# A helical minibinder against a DUF3996 domain-containing protein

The target was a DUF3996 domain-containing protein from Bacteroidia, possibly a single domain of it: MKKSIVLLTLMFFFSGIAMAQYDYAIGLRSGGTSGITLKKNYGPSAIEGIIGFWHDGFSLTALWEKNKMAFNEPGLNWIYGVGGHVAVYGDDFDGRGGPAWYDHPHEIGDGDLGLGIDGIFGLEYKIPDVPIAFGIDFKPYLEIMTEGAVLFSIDPGIGIKVAF

The starting binder had 92 residues: SKEIEEVKKQIKDLKDFLSIVEKAQIILLKAFKKQLEKIKKEYPKSKNYEKMIKYTKRNYSLQNANLTILKIIVIPLIAKSEAKLKELEEAQ

The two are predicted to dock like this:
């Protein structure tokens, strides 16, 4: 009975996107910026937000994106865009899910803040008949931190989203 | 026919993209080796030496995995599209 109620609830929430489009999605990203992602589509455009986590820190990213059918393959879209992020670093910080290039080595932590600009480029596949989308992307960013350090990363990622 | 030309364009676009990904993997490997050499040459006695090596290797692995996944997506699409082209040309 509980399984059937959960299944019916999921089917209800996702039935409105059987038109091969979705308005909203929530999901997970794993990669250079790992965490929770939220995406809202409107026409060919989208806004995506990412709450990223690493040891003793987090980031908030906002991206303005375009979707375009890739390779004339239904359900497969190029995703590309630009955005920005803020980052907060704690005292025990030991890396952002992967090493980034630094202009000059210095100690990061102790309440450091970062402000960055981001691009994104990738592919997203929305499965027909179910409200699941898979994504793969690169989210290159350049970040300036409070003591003047500069970070660069390509920020590779993969993701899964539930669309509604 | 129009359908044959569309499939030919799809195949060309897929193959061009695969070539770009393969070139990117070569560039990534060269950049990774250069970064490792830089760490070994400039920071061999740093107390963070092992962390710097570890993070450099992990970043390479993550980037290369994404590039490899792009190939895993594209190669079957090329095969599917080539089979469709052959089918369409034989029906002509």
């Amino acid at each position: 009975m509980k399984k059937s109620i959960v299944l019916l609830t999921l089917m209800f929430f996702f039935s409105g996107i059987a038109m091969a489009q979705y308005d909203y999605a929530i999901g997970l990203r794993s990669g250079g910026t790992s965490g929770i992602t939220l995406k809202k589509n409107y026409g060919p455009s989208a806004i995506e937000g990412i709450i990223g986590f690493w040891h003793d820190g987090f980031s908030l990213t906002a991206l303005w994106e375009k979707n375009k059918m890739a390779f004339n393959e239904p359900g497969l879209n190029w995703i590309y865009g630009v955005g920005g992020h803020v980052a907060v670093y704690g005292d025990d910080f030991d890396g952002r899910g992967g090493p980034a290039w630094y202009d000059h080595p210095h100690e990061i932590g102790d309440g450091d803040l970062g402000l960055g600009i981001d691009g994104i480029f990738g592919l997203e596949y929305k499965i027909p008949d179910v409200p699941i989308a898979f994504g793969i992307d690169f989210k290159p960013y350049l970040e300036i931190m409070t003591e003047g350090a500069v970070l660069f990363s390509i920020d590779p990622g993969i993701g899964i989203k539930v669309a509604f | 026919s129009k359908e044959i030309e569309e499939v030919k364009k799809q195949i060309k676009d897929l193959k061009d993209f695969l070539s770009i990904v393969e070139k990117a993997q070569i560039i990534l490997l060269k950049a990774f080796k250069k970064q490792l050499e830089k760490i070994k040459k400039e920071y061999p006695k740093s107390k963070n030496y092992e962390k710097m090596i570890k993070y450099t290797k992990r970043n390479y692995s993550l980037q290369n995995a994404n590039l490899t996944i792009l190939k895993i997506i594209v190669i079957p699409l090329i095969a599917k599209s080539e089979a469709k082209l052959k089918e369409l040309e034989e029906a002509q």

The site combined a largely hydrophobic strand surface, including target W78, I136, F138 and P156, with loops bearing F71, E73 and the stretch from R96 to W101. The binder's first helix lay against target F71 and W78, while its second spanned the strands and loops.

All structures and binding outcomes here were computed, with no experimental measurement behind them. Each design was made by changing the incumbent, the best binder up to that point, and was compared with it.

## Design 1

N became H at position 59, and N became S at position 66. In the second helix, N59 had touched target P99, while N66 had rested against target I136, F138 and P156 and hydrogen-bonded to the backbone of D137 and G157. The pair seemed unfavorable to predicted binding, and the incumbent stayed. No reliable pose emerged. Serine may have been too short to reach both backbone partners, though the histidine could also have been responsible.

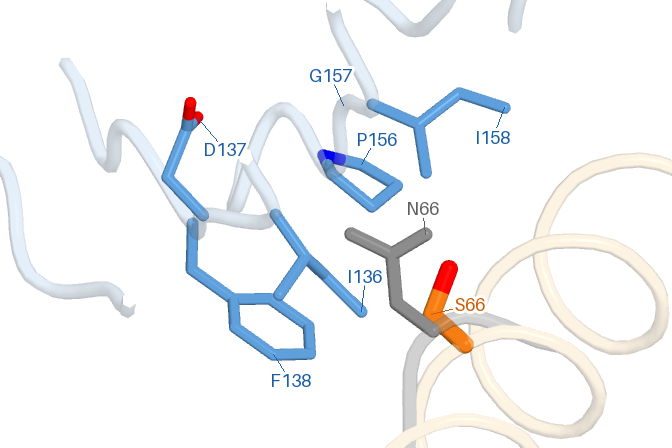
N to S at position 66, overlaid on the earlier pose near target I136, D137, F138 and G157, with the old side chain gray, the new one orange and target residues blue. The close-ups each come from a single predicted structure, whose polar contacts are dashed; the description keeps to bonds found in a majority of the models.

## Design 2

Y became G at position 55, where the second helix's tyrosine had touched target D94 and G95 and hydrogen-bonded to the D94 backbone. What this did was sharply reduce predicted binding, and it was discarded. The binder's placement became uncertain. Beyond removing contacts, glycine adds backbone flexibility and may have weakened the helix.

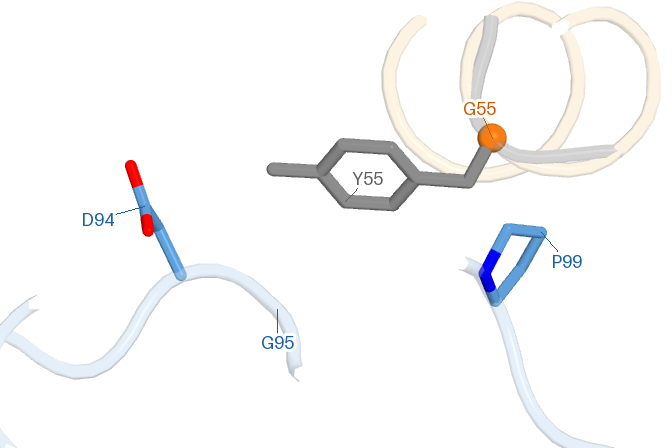
Y to G at position 55, overlaid on the earlier pose beside target D94, G95 and P99.

## Design 3

Y became N at position 43, a binder loop residue that had leaned on target P105. Versus the incumbent, this design was predicted to bind better, and it took over. N43 made no persistent target contact. The ring was evidently dispensable, but the contacts did not explain the gain.

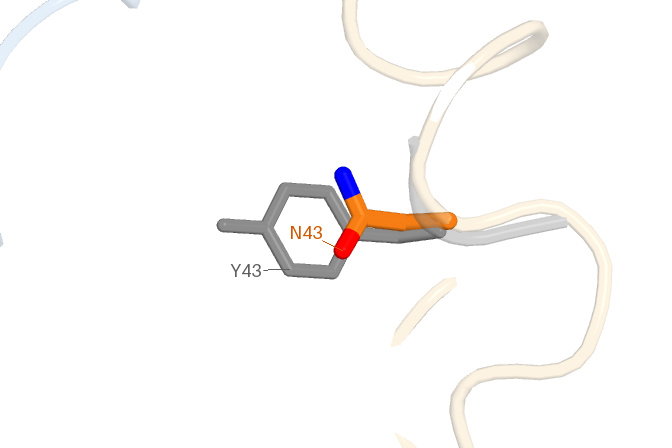
Y to N at position 43, with the old binder overlaid on the new pose and no target residue close enough to draw.

## Design 4

L became E at position 77, where the second helix's leucine had lain against target E73. Introduced into the incumbent, the change produced a large loss in computed binding and was dropped. No dependable pose was found. A carboxylate beside E73 plausibly brought charge repulsion while removing a nonpolar contact.

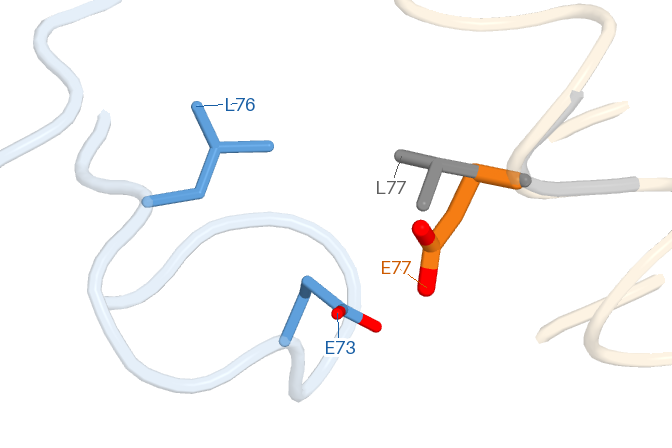
L to E at position 77, overlaid on the earlier pose beside target E73 and L76.

## Design 5

N became T at position 59, and N became L at position 66. N59 had touched target G98, and N66 had held its hydrogen bonds to the backbone of target D137 and G157. When modeled, the pair appeared to impair binding severely, and the incumbent stood. The complex could not be placed with confidence. Leucine resembles asparagine in size but has no side-chain hydrogen-bonding groups, a possible cause that could not be separated from the threonine's effect.

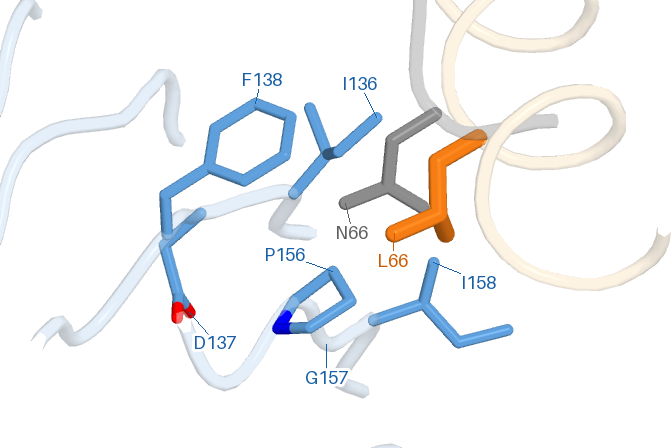
N to L at position 66, with target I136, D137, F138, P156 and G157.

## Design 6

V became L at position 74, a second-helix residue that had only grazed target F71. This seemed strongly unfavorable to predicted binding and was not kept. No convincing pose remained. So light a contact explained little, although the longer side chain may have crowded F71 or the binder's own helices.

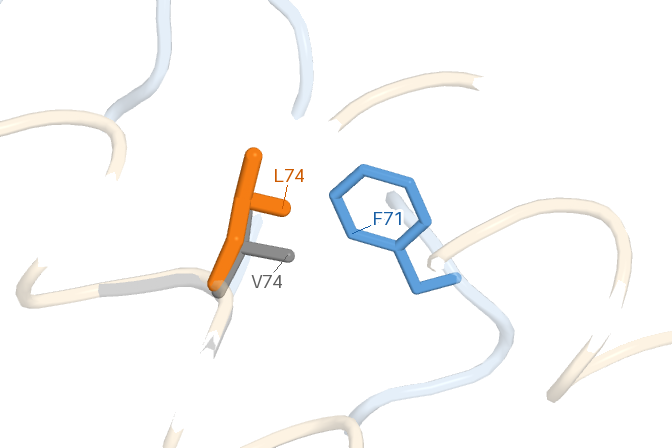
V to L at position 74, overlaid on the earlier pose beside target F71.

## Design 7

Three changes were combined: Y to F at position 55, I to L at position 73, and L to R at position 77. Y55 had hydrogen-bonded to the target D94 backbone, I73 had brushed target I136, and L77 had touched target E73. Their effect was to reduce computed binding greatly, leaving the incumbent in place. The pose was unresolved. A hydroxyl was lost, a branch moved and a charge appeared, so no single cause could be assigned.

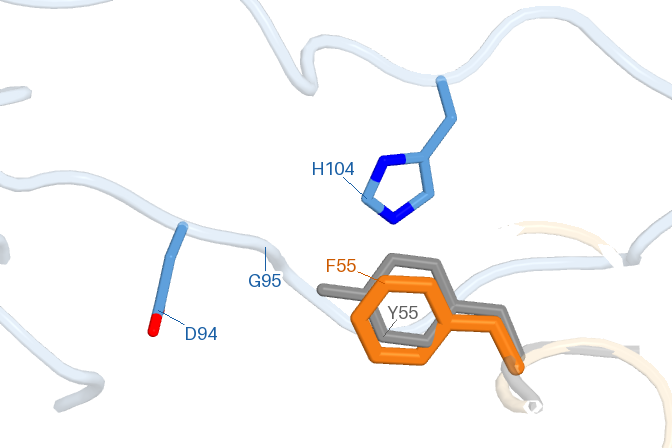
Y to F at position 55, overlaid on the earlier pose near target D94, G95 and H104.

## Design 8

K became A at position 80, where the second helix's lysine had formed a salt bridge with target E73. Against the incumbent, this design was predicted to bind far worse and was set aside. It had no trustworthy pose. Alanine offers neither reach nor charge, suggesting that the ion pair helped secure this end of the helix.

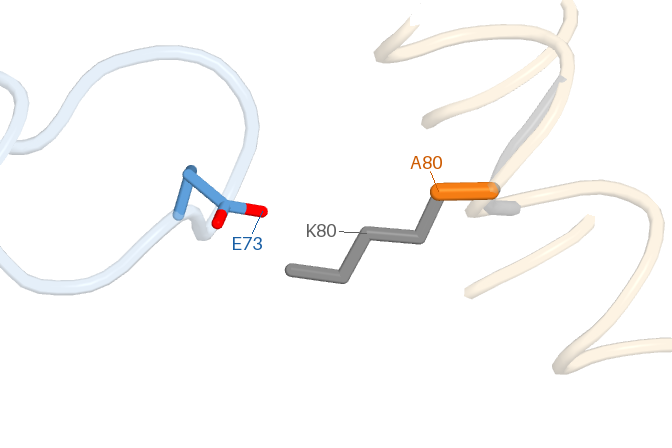
K to A at position 80, overlaid on the earlier pose beside target E73.

## Design 9

The changes were L to P at position 14, F to Y at position 17, and L to M at position 77. On the first helix, L14 had touched target F71, and F17 both F71 and W78; L77 had met target E73. Together they produced a large loss in predicted binding, and none was retained.

The pose shifted. P14 touched target F71 and W78, Y17 reached W78, F121 and G122, and M77 met F71 and L76. New contacts included a salt bridge from binder D13 to target K68, but binder Q10, Y55 and N66 lost hydrogen bonds to the backbone of target F71, D94 and D137, respectively. Proline may have distorted the first helix, though its effect was not isolated.

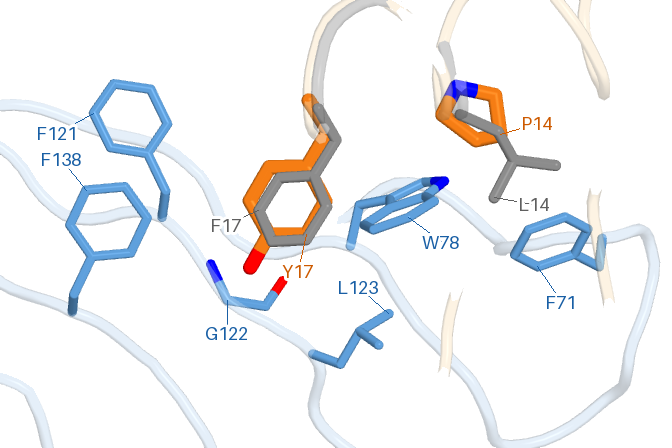
F to Y at position 17 and L to P at position 14, with the old binder overlaid on the new pose near target F71, W78, F121 and G122.

## Design 10

D became S at position 13, K became E at position 23, and N became D at position 66. D13 had skimmed target F71, K23 had made no lasting contact, and N66 had bonded to the backbone of target D137 and G157. In the model, the combination appeared to impair binding heavily, so the incumbent remained. No pose was well supported. Aspartate keeps asparagine's shape but loses its hydrogen-bond donor and puts charge against a nonpolar surface, one possible contribution among the three changes.

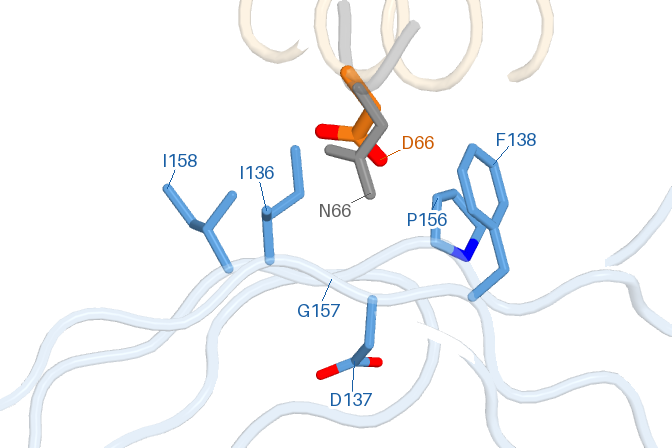
N to D at position 66, overlaid on the earlier pose near target I136, D137, F138 and G157.

## Design 11

Y became D at position 55, and L became I at position 77. Y55 had bonded to the target D94 backbone, and L77 had touched target E73. The pair seemed strongly favorable to predicted binding, and this design became the incumbent.

In a shifted pose, D55 had no steady partner, while I77 touched target E73 and Y125. Binder I69 gained target F134, and binder I73 gained Y125 and F134. Binder Q63 lost target I154, and N66 lost F138 and P156. Closer hydrophobic packing along this part of the helix may have outweighed those losses, although neither change could take sole credit. The tyrosine's hydrogen bond was not essential here, which made helix flexibility a likelier explanation for the earlier glycine result.

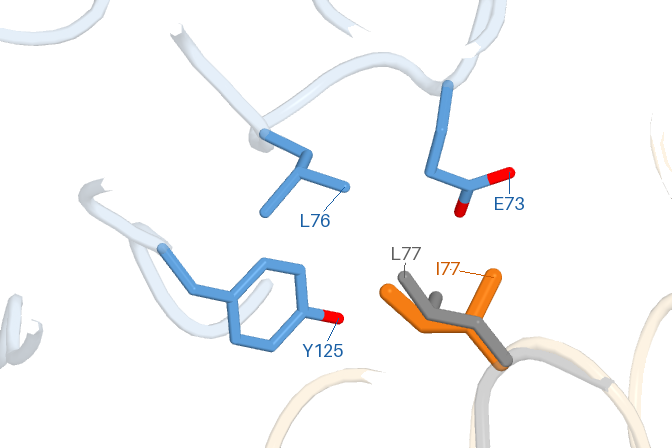
L to I at position 77, with the old binder overlaid on the new pose near target E73, L76 and Y125.

## Design 12

N became I at position 66, where asparagine had touched target I136 and bonded to the backbone of D137 and G157. What this did was cut predicted binding steeply, and asparagine was kept. In a different pose, I66 touched target I136, P156, G157 and I158 without those hydrogen bonds. This single change suggested that nonpolar contact could not replace the amide, consistent with the serine, leucine and aspartate designs.

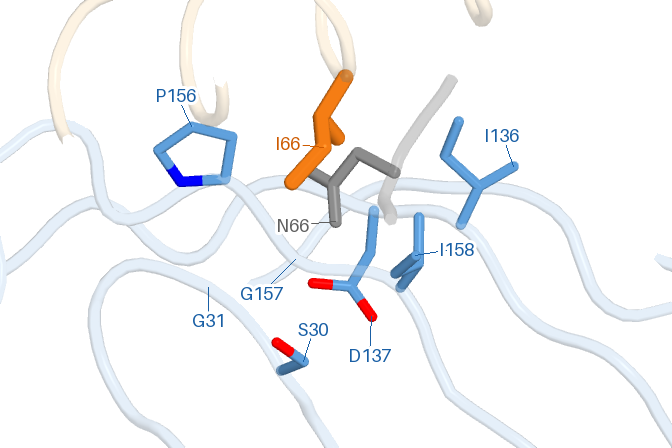
N to I at position 66, with target I136, D137, P156, G157 and I158.

## Design 13

N became H at position 59, and I became L at position 77. N59 had touched target P99, and I77 had touched target E73 and Y125. Versus the incumbent, this design was expected to bind far worse and was not adopted.

H59 touched target G98 and P99 and bonded to the G98 backbone, while L77 retained only E73. Binder Q10 and N66 gained contact with target F71 and F138, respectively, but I69 and I73 lost the F134 and Y125 contacts acquired in design 11. That reversal hinted that isoleucine's shape helped seat the helix, though the histidine may also have contributed.

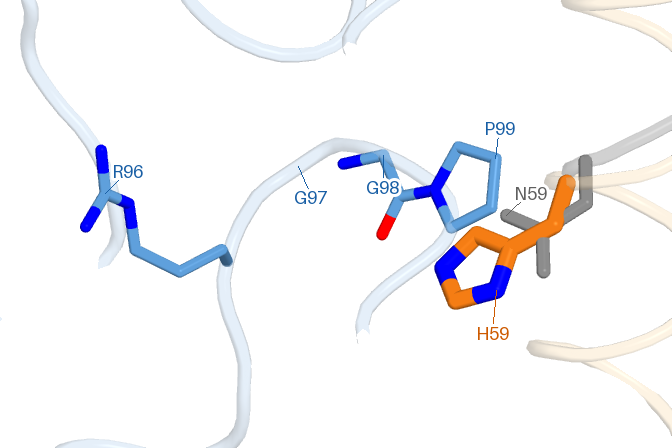
N to H at position 59, with target R96, G97, G98 and P99.

## Design 14

The changes were L to V at position 14, Q to L at position 63, and I to L at position 69. L14 had touched target F71, Q63 had touched P156, and I69 had covered F134, G135 and I136. Introduced into the incumbent, they produced a gain in predicted binding, and all three were carried forward.

V14 kept target F71, L69 kept only I136, and L63 nestled among P99, F138, I154 and P156. Binder R58 gained a hydrogen bond to the target G98 backbone, and N66 exchanged I136 for F138. Binder I73 lost target F134 and I77 lost Y125, so those contacts were not indispensable. Filling a hydrophobic hollow with L63 was a plausible source of the gain, but it was never tested alone.

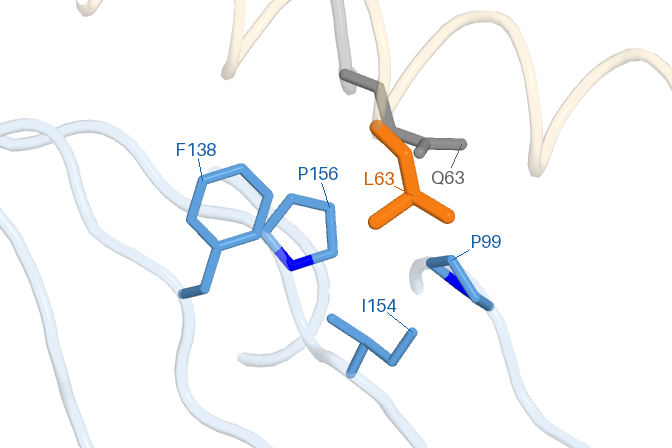
Q to L at position 63, with target P99, F138, I154 and P156.

## Design 15

I became K at position 77, where isoleucine had rested against target E73. When modeled, the change appeared to impair binding, and isoleucine stayed. K77 touched E73 and formed a salt bridge with it, but binder Q10 lost its hydrogen bond to that residue. Lysine may have competed for a carboxylate already served by binder Q10 and K80. With either charge faring poorly here, compact nonpolar shape seemed to matter more.

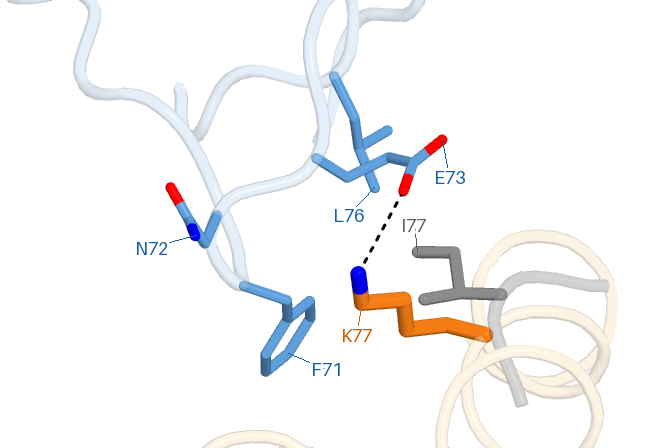
I to K at position 77, with target F71, N72, E73 and L76.

## Design 16

R became Y at position 58, where the second helix's arginine had touched target G98 and bonded to its backbone. The change seemed inconsequential for predicted binding, and the incumbent was retained. Y58 made only glancing contact with G98, while binder L62 gained target P156. Either that contact compensated, or the hydrogen bond had contributed little.

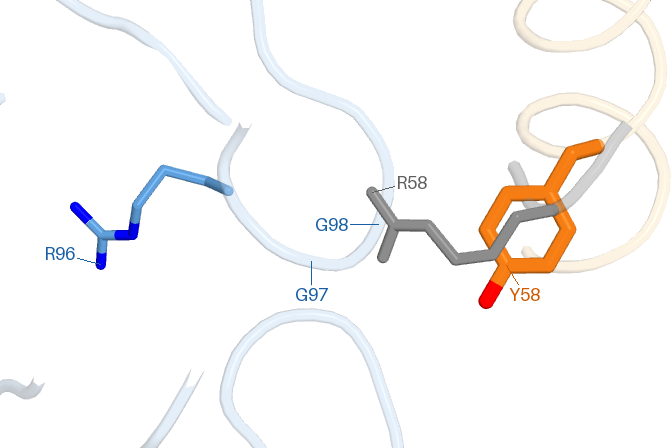
R to Y at position 58, with target R96, G97 and G98.

## Design 17

The changes were D to H at position 13, F to Y at position 17, and N to L at position 59. D13 had touched target F71, F17 had lain among F71, W78 and L123, and N59 had touched P99. Their effect was to reduce computed binding greatly, and they were discarded. No credible pose was obtained. Tyrosine's hydroxyl may have suited the hydrophobic patch poorly, but here, as in design 9, other changes accompanied it.

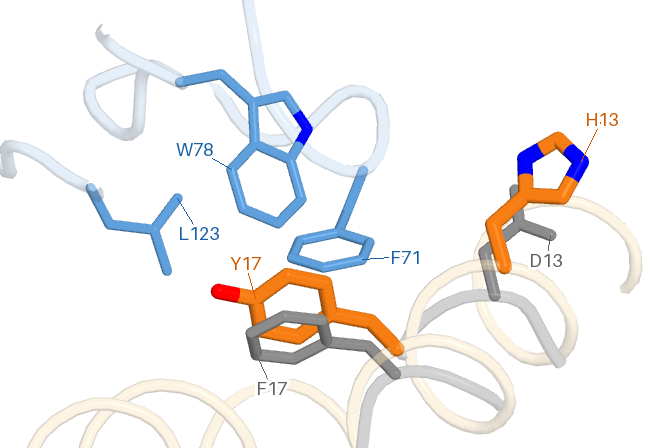
F to Y at position 17 and D to H at position 13, overlaid on the earlier pose near target F71, W78 and L123.

## What the target favored

The best binder overall was design 14: SKEIEEVKKQIKDVKDFLSIVEKAQIILLKAFKKQLEKIKKENPKSKNYEKMIKDTKRNYSLLNANLTLLKIIVIPIIAKSEAKLKELEEAQ

It carried V14, N43, D55, L63, L69 and I77 in place of the starting residues. It was predicted to bind far better than the start, with a confidently modeled interface.

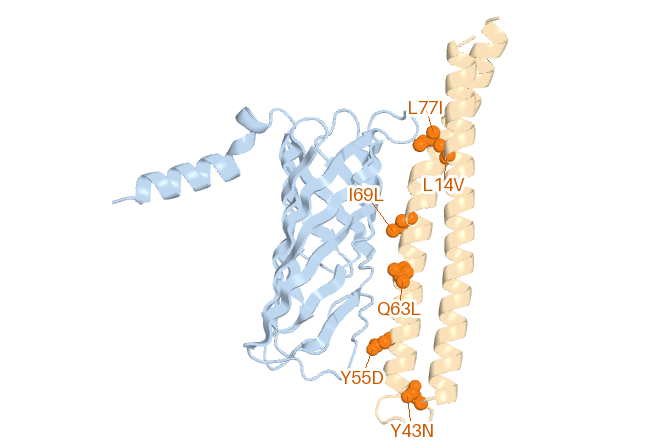
The whole final complex, with the target pale blue, the binder pale orange and side chains that differ from the start as orange spheres.

The predictions favored a hydrophobic helical face held by a few precise polar contacts. Binder N66 supplied an amide for the backbone of target D137 and G157, and binder K80 supplied a positive charge for target E73. Binder Q10 bonded to E73 and the F71 backbone, although it was never varied.

Around these, the favored side chains were nonpolar. Binder L63 and L67 covered target F138, while binder L69, L70 and I73 covered target I136. Binder V14, F17 and V74 gathered around target F71, and I77 lay beside target E73. Position 58 tolerated tyrosine, and positions 43 and 55 needed no steady target contact.

The predictions argued against replacing N66, removing the charge of K80, placing a charge at position 77, enlarging V74 to leucine or putting glycine at position 55. Proline at position 14, tyrosine at position 17 and replacements of N59 were also disfavored, though only in combinations. An added salt bridge or hydrogen bond did not ensure better computed binding when existing contacts were lost with it.